Variants of a minibinder against bacterial IMP dehydrogenase

The target was a sequence from a bacterial IMP dehydrogenase, an enzyme of guanine nucleotide synthesis. The site was a mostly helical surface with adjoining loops, and the 79-residue binder lay against it with a sheet of five strands.

Target sequence: MRIAEILRNKGSGVCTVPPETPICELLGDFARYNIGAMVVVENDAVVGIITERDVVRSLNHRGPSILADTARNLMTTEVATCLPSDTVHSLAETMTDRRVRHLPVVEDGRLVGIVSIGDIVKSRLDELQDERDQLASYIHRG

Starting binder: GVLERPEPVFESSGFRVIFVELEEEGYSRMLIIIKFKGSSSAFVILVRSPIDDPDDIEIRRYFFDTTDVEEIIEWAESQ

Computed backbone of the complex, before any changes:
């Protein structure tokens, strides 16, 4: 299975924010849209990634004063990315090796999506469900 | 109601965030309650990590059909 298939199923949209976005607004967006990461874009370039886990970890360590800080203050600037043509297996290895739960998907220099560990798991569960339904269909006909 | 512990309430134009520190020996636990304006429901994040391994963070999300902060805190304390 390729990353492009995951993006087709979940949608290819990606939430982006400018670096001056207050962390409080990000926390609201994570909850409202049920997403775990946003890509930080400045002057049409990816400059970082910020995750709900990062915000929550910072709240836990530094307290709620961070809510007045900005995405720039908390974002990860060394952003690993992947291609739509990458395999799910290759991506899972990258996430494990780099200890990241989200990877932006870039094609021809353009941000085209984002993939999480949860997306990979959901995609695998959907495949197993389809295999089960196909087997049940053969049994029913036979 | 009014929370006993000093939990800052942060307000944006569309939502409010309430923080509650929960007691558990050996752990840092935090309850984050997000209340959107006009909603009778709340989004809740429960955060738990060992004090001696803060990178082992457990984050769970919940949706409640209430905005009663005390009710949510009582539930969280039973978790």
């Amino acid at each position: 299975m390729r990353i492009a298939e995951i993006l087709r199923n979940k949608g290819s949209g990606v939430c982006t924010v400018p670096p001056e976005t207050p962390i409080c607004e990000l926390l609201g967006d994570f909850a409202r849209y049920n997403i775990g990461a946003m890509v930080v874009v400045e002057n049409d370039a990816v400059v970082g990634i910020i995750t709900e886990r990062d915000v929550v970890r910072s709240l836990n360590h530094r307290g709620p004063s961070i809510l007045a800080d900005t995405a720039r203050n908390l974002m990860t600037t060394e952003v690993a990315t992947c291609l739509p043509s990458d395999t799910v297996h290759s991506l899972a290895e990258t996430m494990t090796d780099r200890r990241v739960r989200h990877l932006p998907v870039v094609e021809d220099g353009r941000l085209v999506g984002i993939v999480s560990i949860g997306d990979i798991v959901k995609s695998r569960l959907d495949e197993l469900q389809d295999e089960r339904d196909q087997l049940a269909s053969y049994i029913h006909r036979g | 109601g009014v929370l006993e512990r000093p939990e800052p309430v942060f307000e944006s134009s569309g939502f409010r965030v309430i923080f509650v520190e929960l007691e558990e020996e050996g752990y840092s636990r935090m309850l984050i309650i997000i209340k959107f304006k006009g909603s009778s429901s709340a989004f809740v994040i429960l955060v738990r990590s060992p004090i001696d391994d803060p990178d082992d963070i457990e984050i769970r999300r919940y949706f409640f059909d209430t905005t009663d902060v005390e009710e949510i805190i009582e539930w969280a304390e039973s978790q």

All structures and outcomes came from computer predictions, and none was measured.

Trial 1 made the change I45F in binder strand 4, where Ile45 rested against target Val56. The variant was predicted to bind about as tightly as the starting design, which remained the reference. Phe45 touched target Glu52 instead, apparently an even trade.

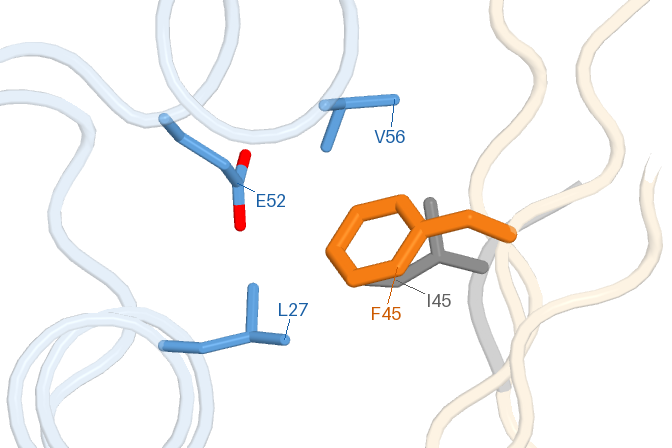
I45F, with the old side chain in gray, the new one in orange, and target Leu27, Glu52 and Val56 in blue. Throughout, dashed lines are the polar contacts of just the one model drawn; the discussion ignores those that don't recur across predictions.

Trial 2 tested F19Y in strand 2, where Phe19 contacted target Leu59, Pro64 and Leu67. As modeled, the change appeared to enhance binding, and the variant became the reference. Tyr19 kept Leu59 and Pro64 but left Leu67, while binder Met30 gained target Val56. The more polar ring may have seated the sheet better, although its hydroxyl showed no hydrogen bond to the target.

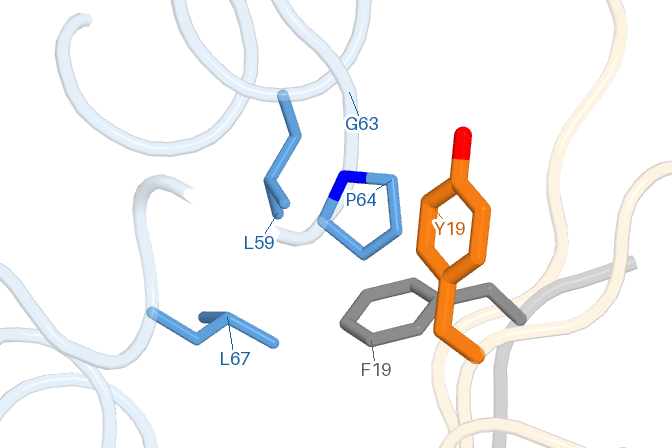
F19Y near target Leu59, Gly63, Pro64 and Leu67.

Trial 3 introduced R61T in strand 5. Arg61 formed a salt bridge with target Glu52 and hydrogen bonds to target Asn34 and the Phe30 backbone. In the modeled complex, the variant bound far less favorably than the reference, and it was dropped. It could not be placed reliably on the target. Threonine, short and uncharged, probably could not sustain that polar network.

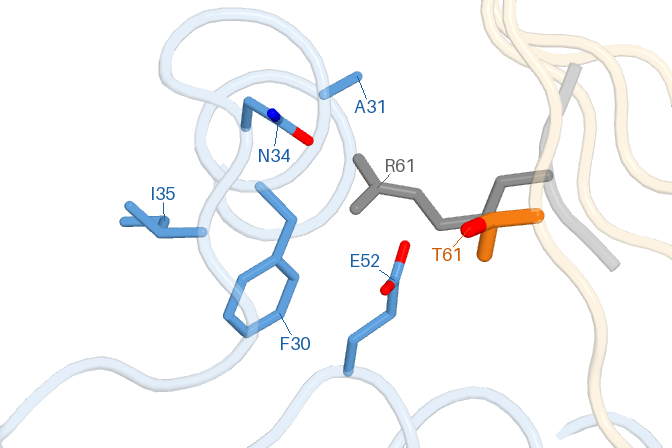
R61T near target Phe30, Ala31, Asn34, Ile35 and Glu52.

Trial 4 tested F36W in strand 3, where Phe36 lay over target Gly28, Ala31 and Arg32. The variant was predicted to bind less tightly than the reference and was set aside. Trp36 found no lasting contact, and binder Arg61 lost its hydrogen bond to the target Phe30 backbone. Glycine and alanine let a ring approach a helix closely, but the larger indole may not have fitted this space.

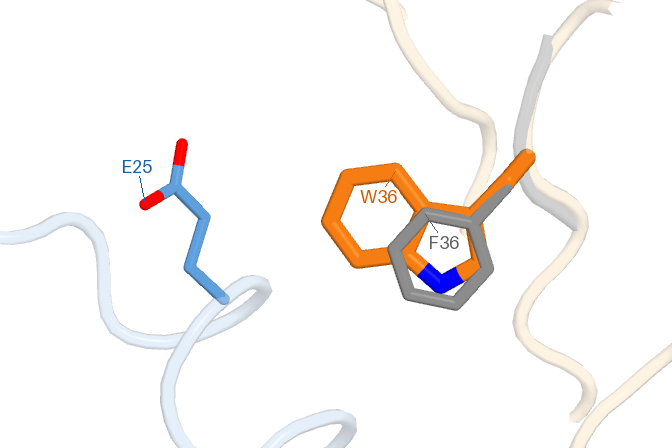
F36W near target Glu25, with the old binder laid onto the new pose.

Trial 5 made the change I32T in strand 3, where Ile32 touched target Leu59. The modeled change appeared to impair binding and was not kept. Thr32 only grazed target Leu27 and Leu59. Binder Met30 lost target Val56 and Leu59, though binder Phe10 gained target Ala68. A smaller, polar side chain likely loosened the hydrophobic center of the interface.

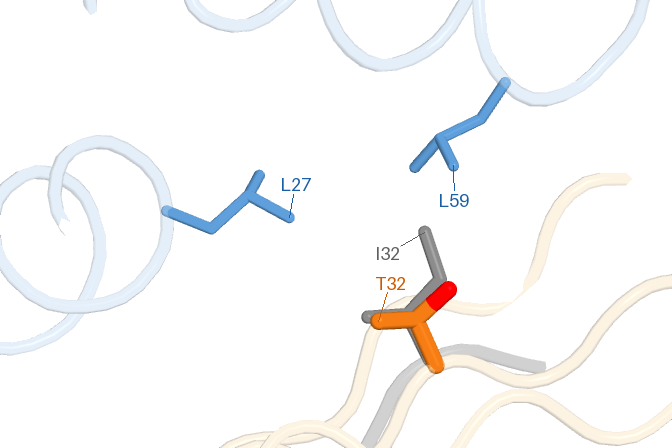
I32T near target Leu27 and Leu59.

Trial 6 introduced F15N in strand 2, where Phe15 covered target Cys24, Glu25 and Gly28. In simulations, the variant was predicted to bind less favorably, so the reference stood. Asn15 held no consistent contact. Binder Phe43, Ile59 and Arg61 gained interactions, but binder Met30 lost target Val56, and Ser49 lost its hydrogen bond to target Asn60. Asparagine offers little nonpolar surface and suits strands poorly, and either could have contributed.

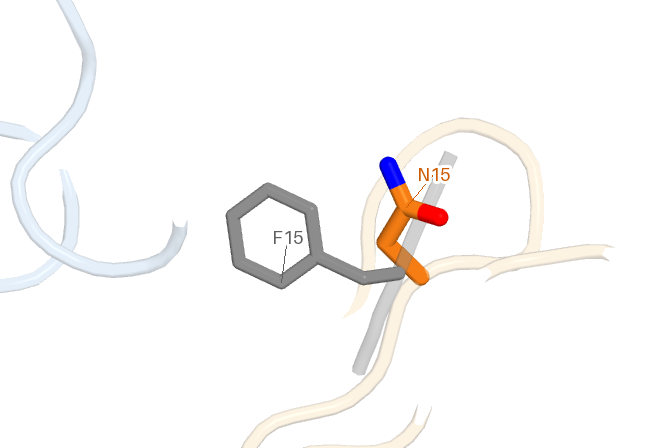
F15N, with the old binder laid onto the new pose and no target residue close enough to be drawn.

Trial 7 tested P8V in strand 1, where Pro8 only brushed target Pro64. The variant was predicted to bind more tightly, making F19Y+P8V the reference. Val8 settled against Pro64, and binder Phe10 reached target Ala68. Valine favors strands and restores the backbone NH that proline lacks, so it may have both steadied the sheet's edge and improved the packing.

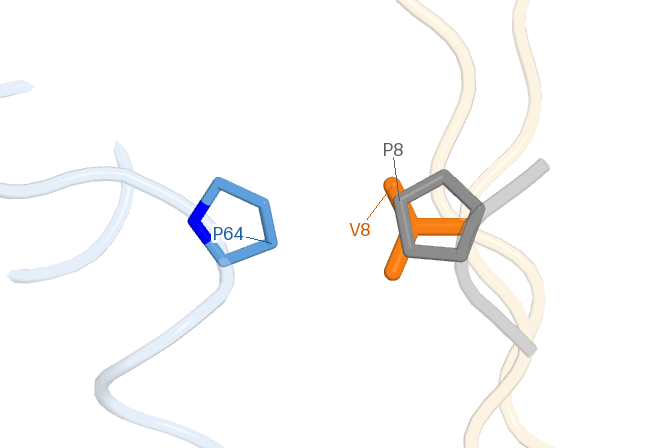
P8V near target Pro64.

Trial 8 made the change I57Q in a binder loop, where Ile57 leaned on target Val56, Arg57 and Asn60. As modeled, it appeared to impair binding severely and was discarded. No dependable binding arrangement emerged. Flexible, polar glutamine was probably a poor substitute for a compact hydrophobic group against the valine and the arginine's aliphatic stem.

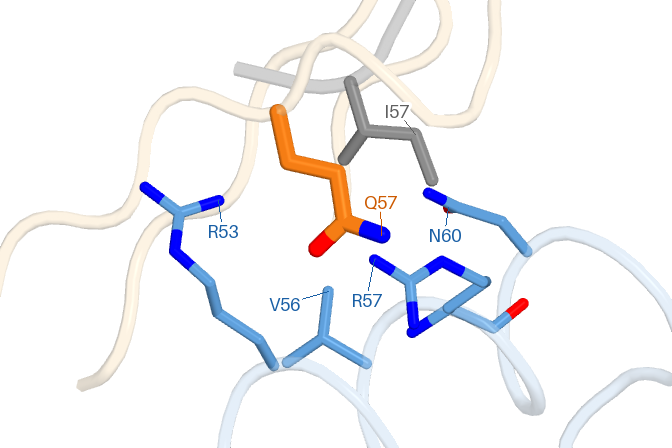
I57Q near target Arg53, Val56, Arg57 and Asn60.

Trial 9 introduced D55L in the same loop, where Asp55 made only glancing contact with target His61. In simulations, the variant was computed to bind far less favorably than the reference and was dropped. Leu55 had no stable partner on the target. In strand 1, Val8 lost target Pro64 and Phe10 lost target Leu67 and Ala68, while binder Val9 picked up Pro64 and Leu67. The local contacts did not explain so large an effect, though aspartate may have supported the loop's shape.

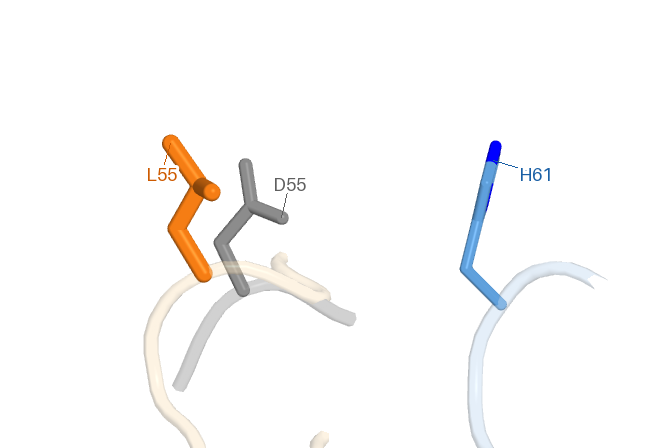
D55L near target His61.

Trial 10 tested R61L. In the current reference, Arg61 lay against target Glu52 and formed a salt bridge with it. The variant was predicted to bind far less tightly and was not kept. Its position on the target was uncertain. Since leucine fared as threonine had, the likely requirement was arginine's charge, reach and hydrogen bonding, which hydrophobic bulk could not supply.

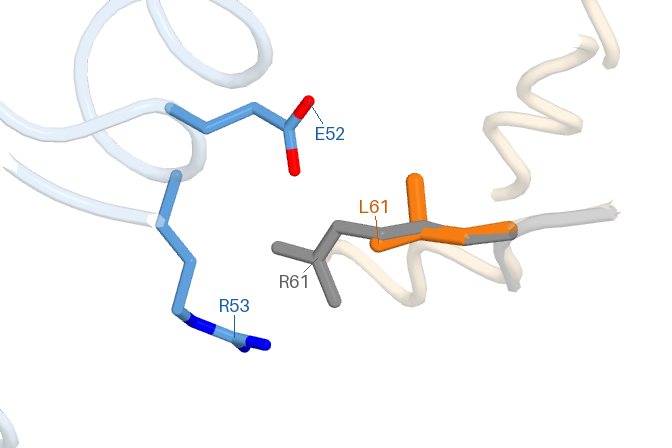
R61L near target Glu52 and Arg53, with the variant laid onto the earlier design's pose.

Trial 11 made the change F10S in strand 1, where Phe10 sat on target Leu67 and Ala68. The modeled change appeared to weaken binding, and the reference stood. Ser10 touched target Cys24 instead. Binder Val9 replaced Val8 at target Pro64 and also met Leu67, while binder Tyr19 lost target Leu59. Serine was presumably too small and polar to cover this nonpolar patch.

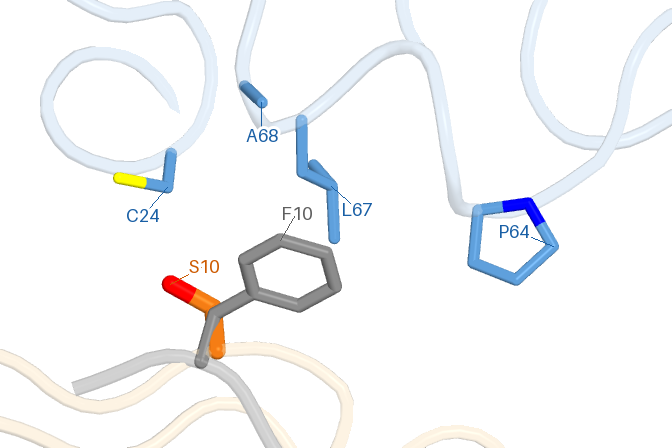
F10S near target Cys24, Pro64, Leu67 and Ala68.

Trial 12 introduced V47I in strand 4, where Val47 met target Val56. In the modeled complex, the variant bound far less favorably than the reference and was discarded. The complex was too uncertain for its contacts to be read. Isoleucine adds only one carbon, so the result suggested a tight spot with no spare room.

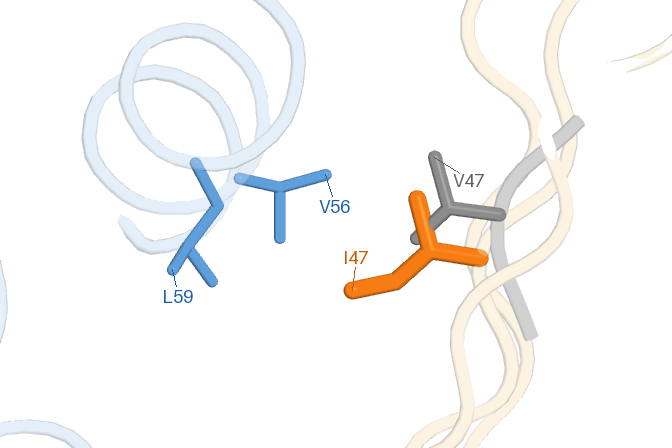
V47I near target Val56 and Leu59.

Trial 13 tested F43M in strand 4, where Phe43 rested on target Ala31. Binding was predicted to be far weaker than for the reference, and the change was dropped. Met43 still touched Ala31, but the strand 1 contacts shifted just as with D55L. The retained contact left the size of the loss unexplained, though a rigid ring may have braced the sheet better than flexible methionine.

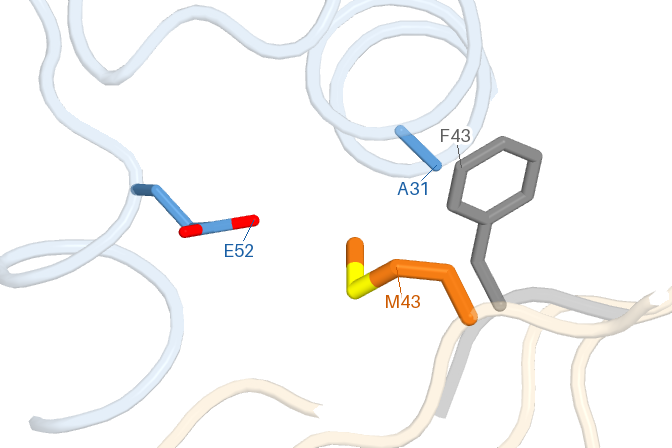
F43M near target Ala31 and Glu52.

Trial 14 made the change F15T, replacing the ring that covered target Cys24, Glu25 and Gly28. As modeled, it appeared to enhance binding, and it joined the reference. Thr15 kept only Cys24, but binder Ser12 now lay against Glu25, Ser13 hydrogen-bonded to that glutamate, and Val17 reached Cys24. Binder Phe36 lost target Ala31, and Arg61 lost its packing against target Glu52 while keeping the salt bridge. Smaller size alone could not be the reason, given the asparagine result. Threonine's beta branch may have supported the strand while letting its neighbors move closer.

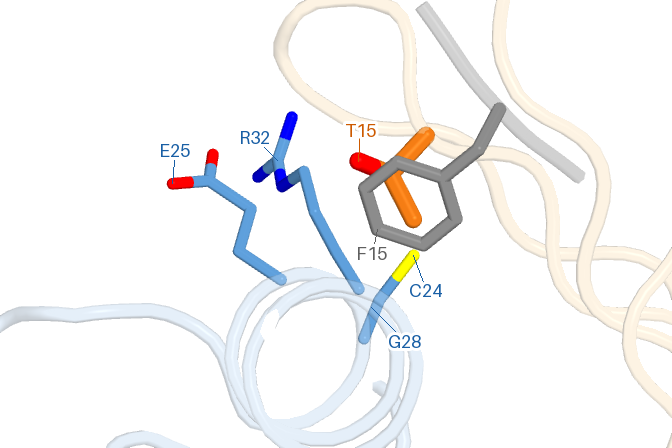
F15T near target Cys24, Glu25, Gly28 and Arg32.

Trial 15 introduced T15I, where Thr15 touched target Cys24. In simulations, the variant was predicted to bind about as favorably as the reference, and threonine stayed. Ile15 contacted target Glu25 and Gly28 instead, and binder Ser13 gained packing against Glu25. This suggested that the shared beta-branched shape mattered more than threonine's hydroxyl.

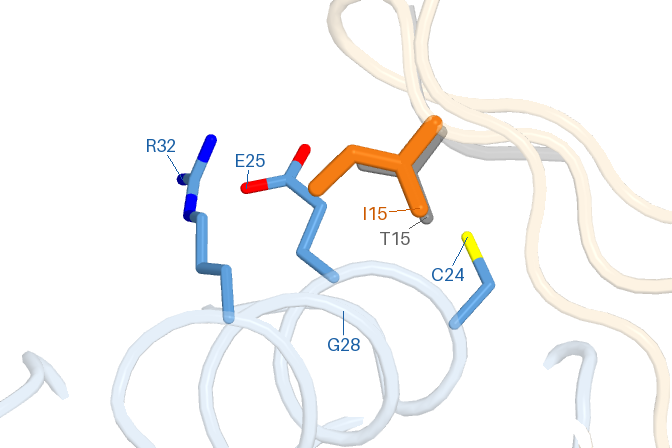
T15I near target Cys24, Glu25, Gly28 and Arg32.

Trial 16 tested I34N in strand 3, where Ile34 pressed against target Leu27. The variant was predicted to bind less tightly than the reference and was set aside. The new asparagine touched target Ala31 instead, while binder Thr15 lost target Cys24 and binder Val17 lost target Leu67. An amide was probably a poor partner for the leucine, with effects spreading to the next strand.

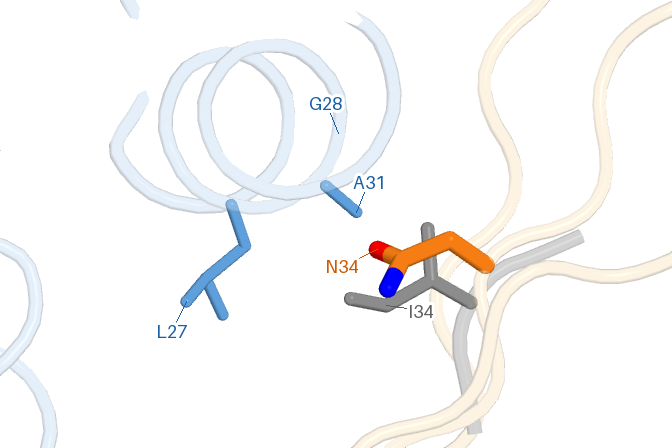
I34N near target Leu27, Gly28 and Ala31.

The best design overall was P8V+F15T+F19Y. It was predicted to bind far better than the start, and its interface was modeled with confidence.

Final binder: GVLERPEVVFESSGTRVIYVELEEEGYSRMLIIIKFKGSSSAFVILVRSPIDDPDDIEIRRYFFDTTDVEEIIEWAESQ

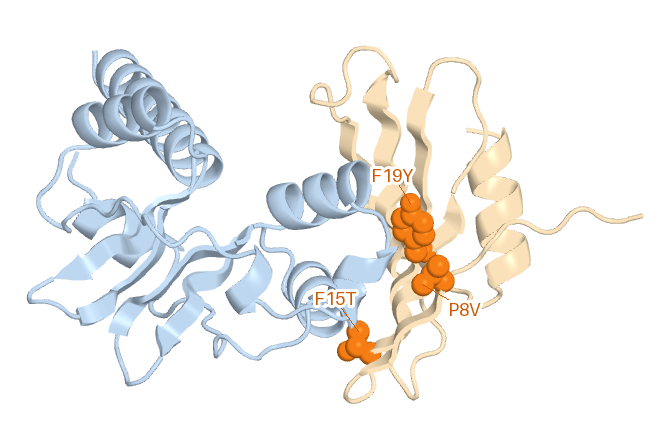
The final complex, with the target in pale blue, the binder in pale orange, and the side chains that differ from the start as orange spheres.

Against this target, the predictions favored a closely fitted hydrophobic sheet with polar contacts around its rim. At the center, they favored aliphatic side chains: binder Ile32, Ile34 and Val47 on target Leu59, Leu27 and Val56, respectively, with binder Ile57 beside target Arg57. Phenylalanine was preferred at binder position 10, against target Leu67 and Ala68, and at 36 and 43, over target Gly28 and Ala31. Binder Val8 and Tyr19 suited the surface around target Pro64, and position 15 did best with beta-branched threonine or isoleucine. Position 45 accepted either isoleucine or phenylalanine.

Among polar residues, the predictions strongly favored binder Arg61 opposite target Glu52, and Asp55 in the binder loop despite its slight contact. Binder serines also hydrogen-bonded to target Glu25 and Asn60, though they were never varied. The predictions argued against replacing Arg61 or Asp55, against polar side chains at binder positions 10, 32, 34 and 57, against asparagine at 15 or methionine at 43, and against extra bulk at 36 or 47.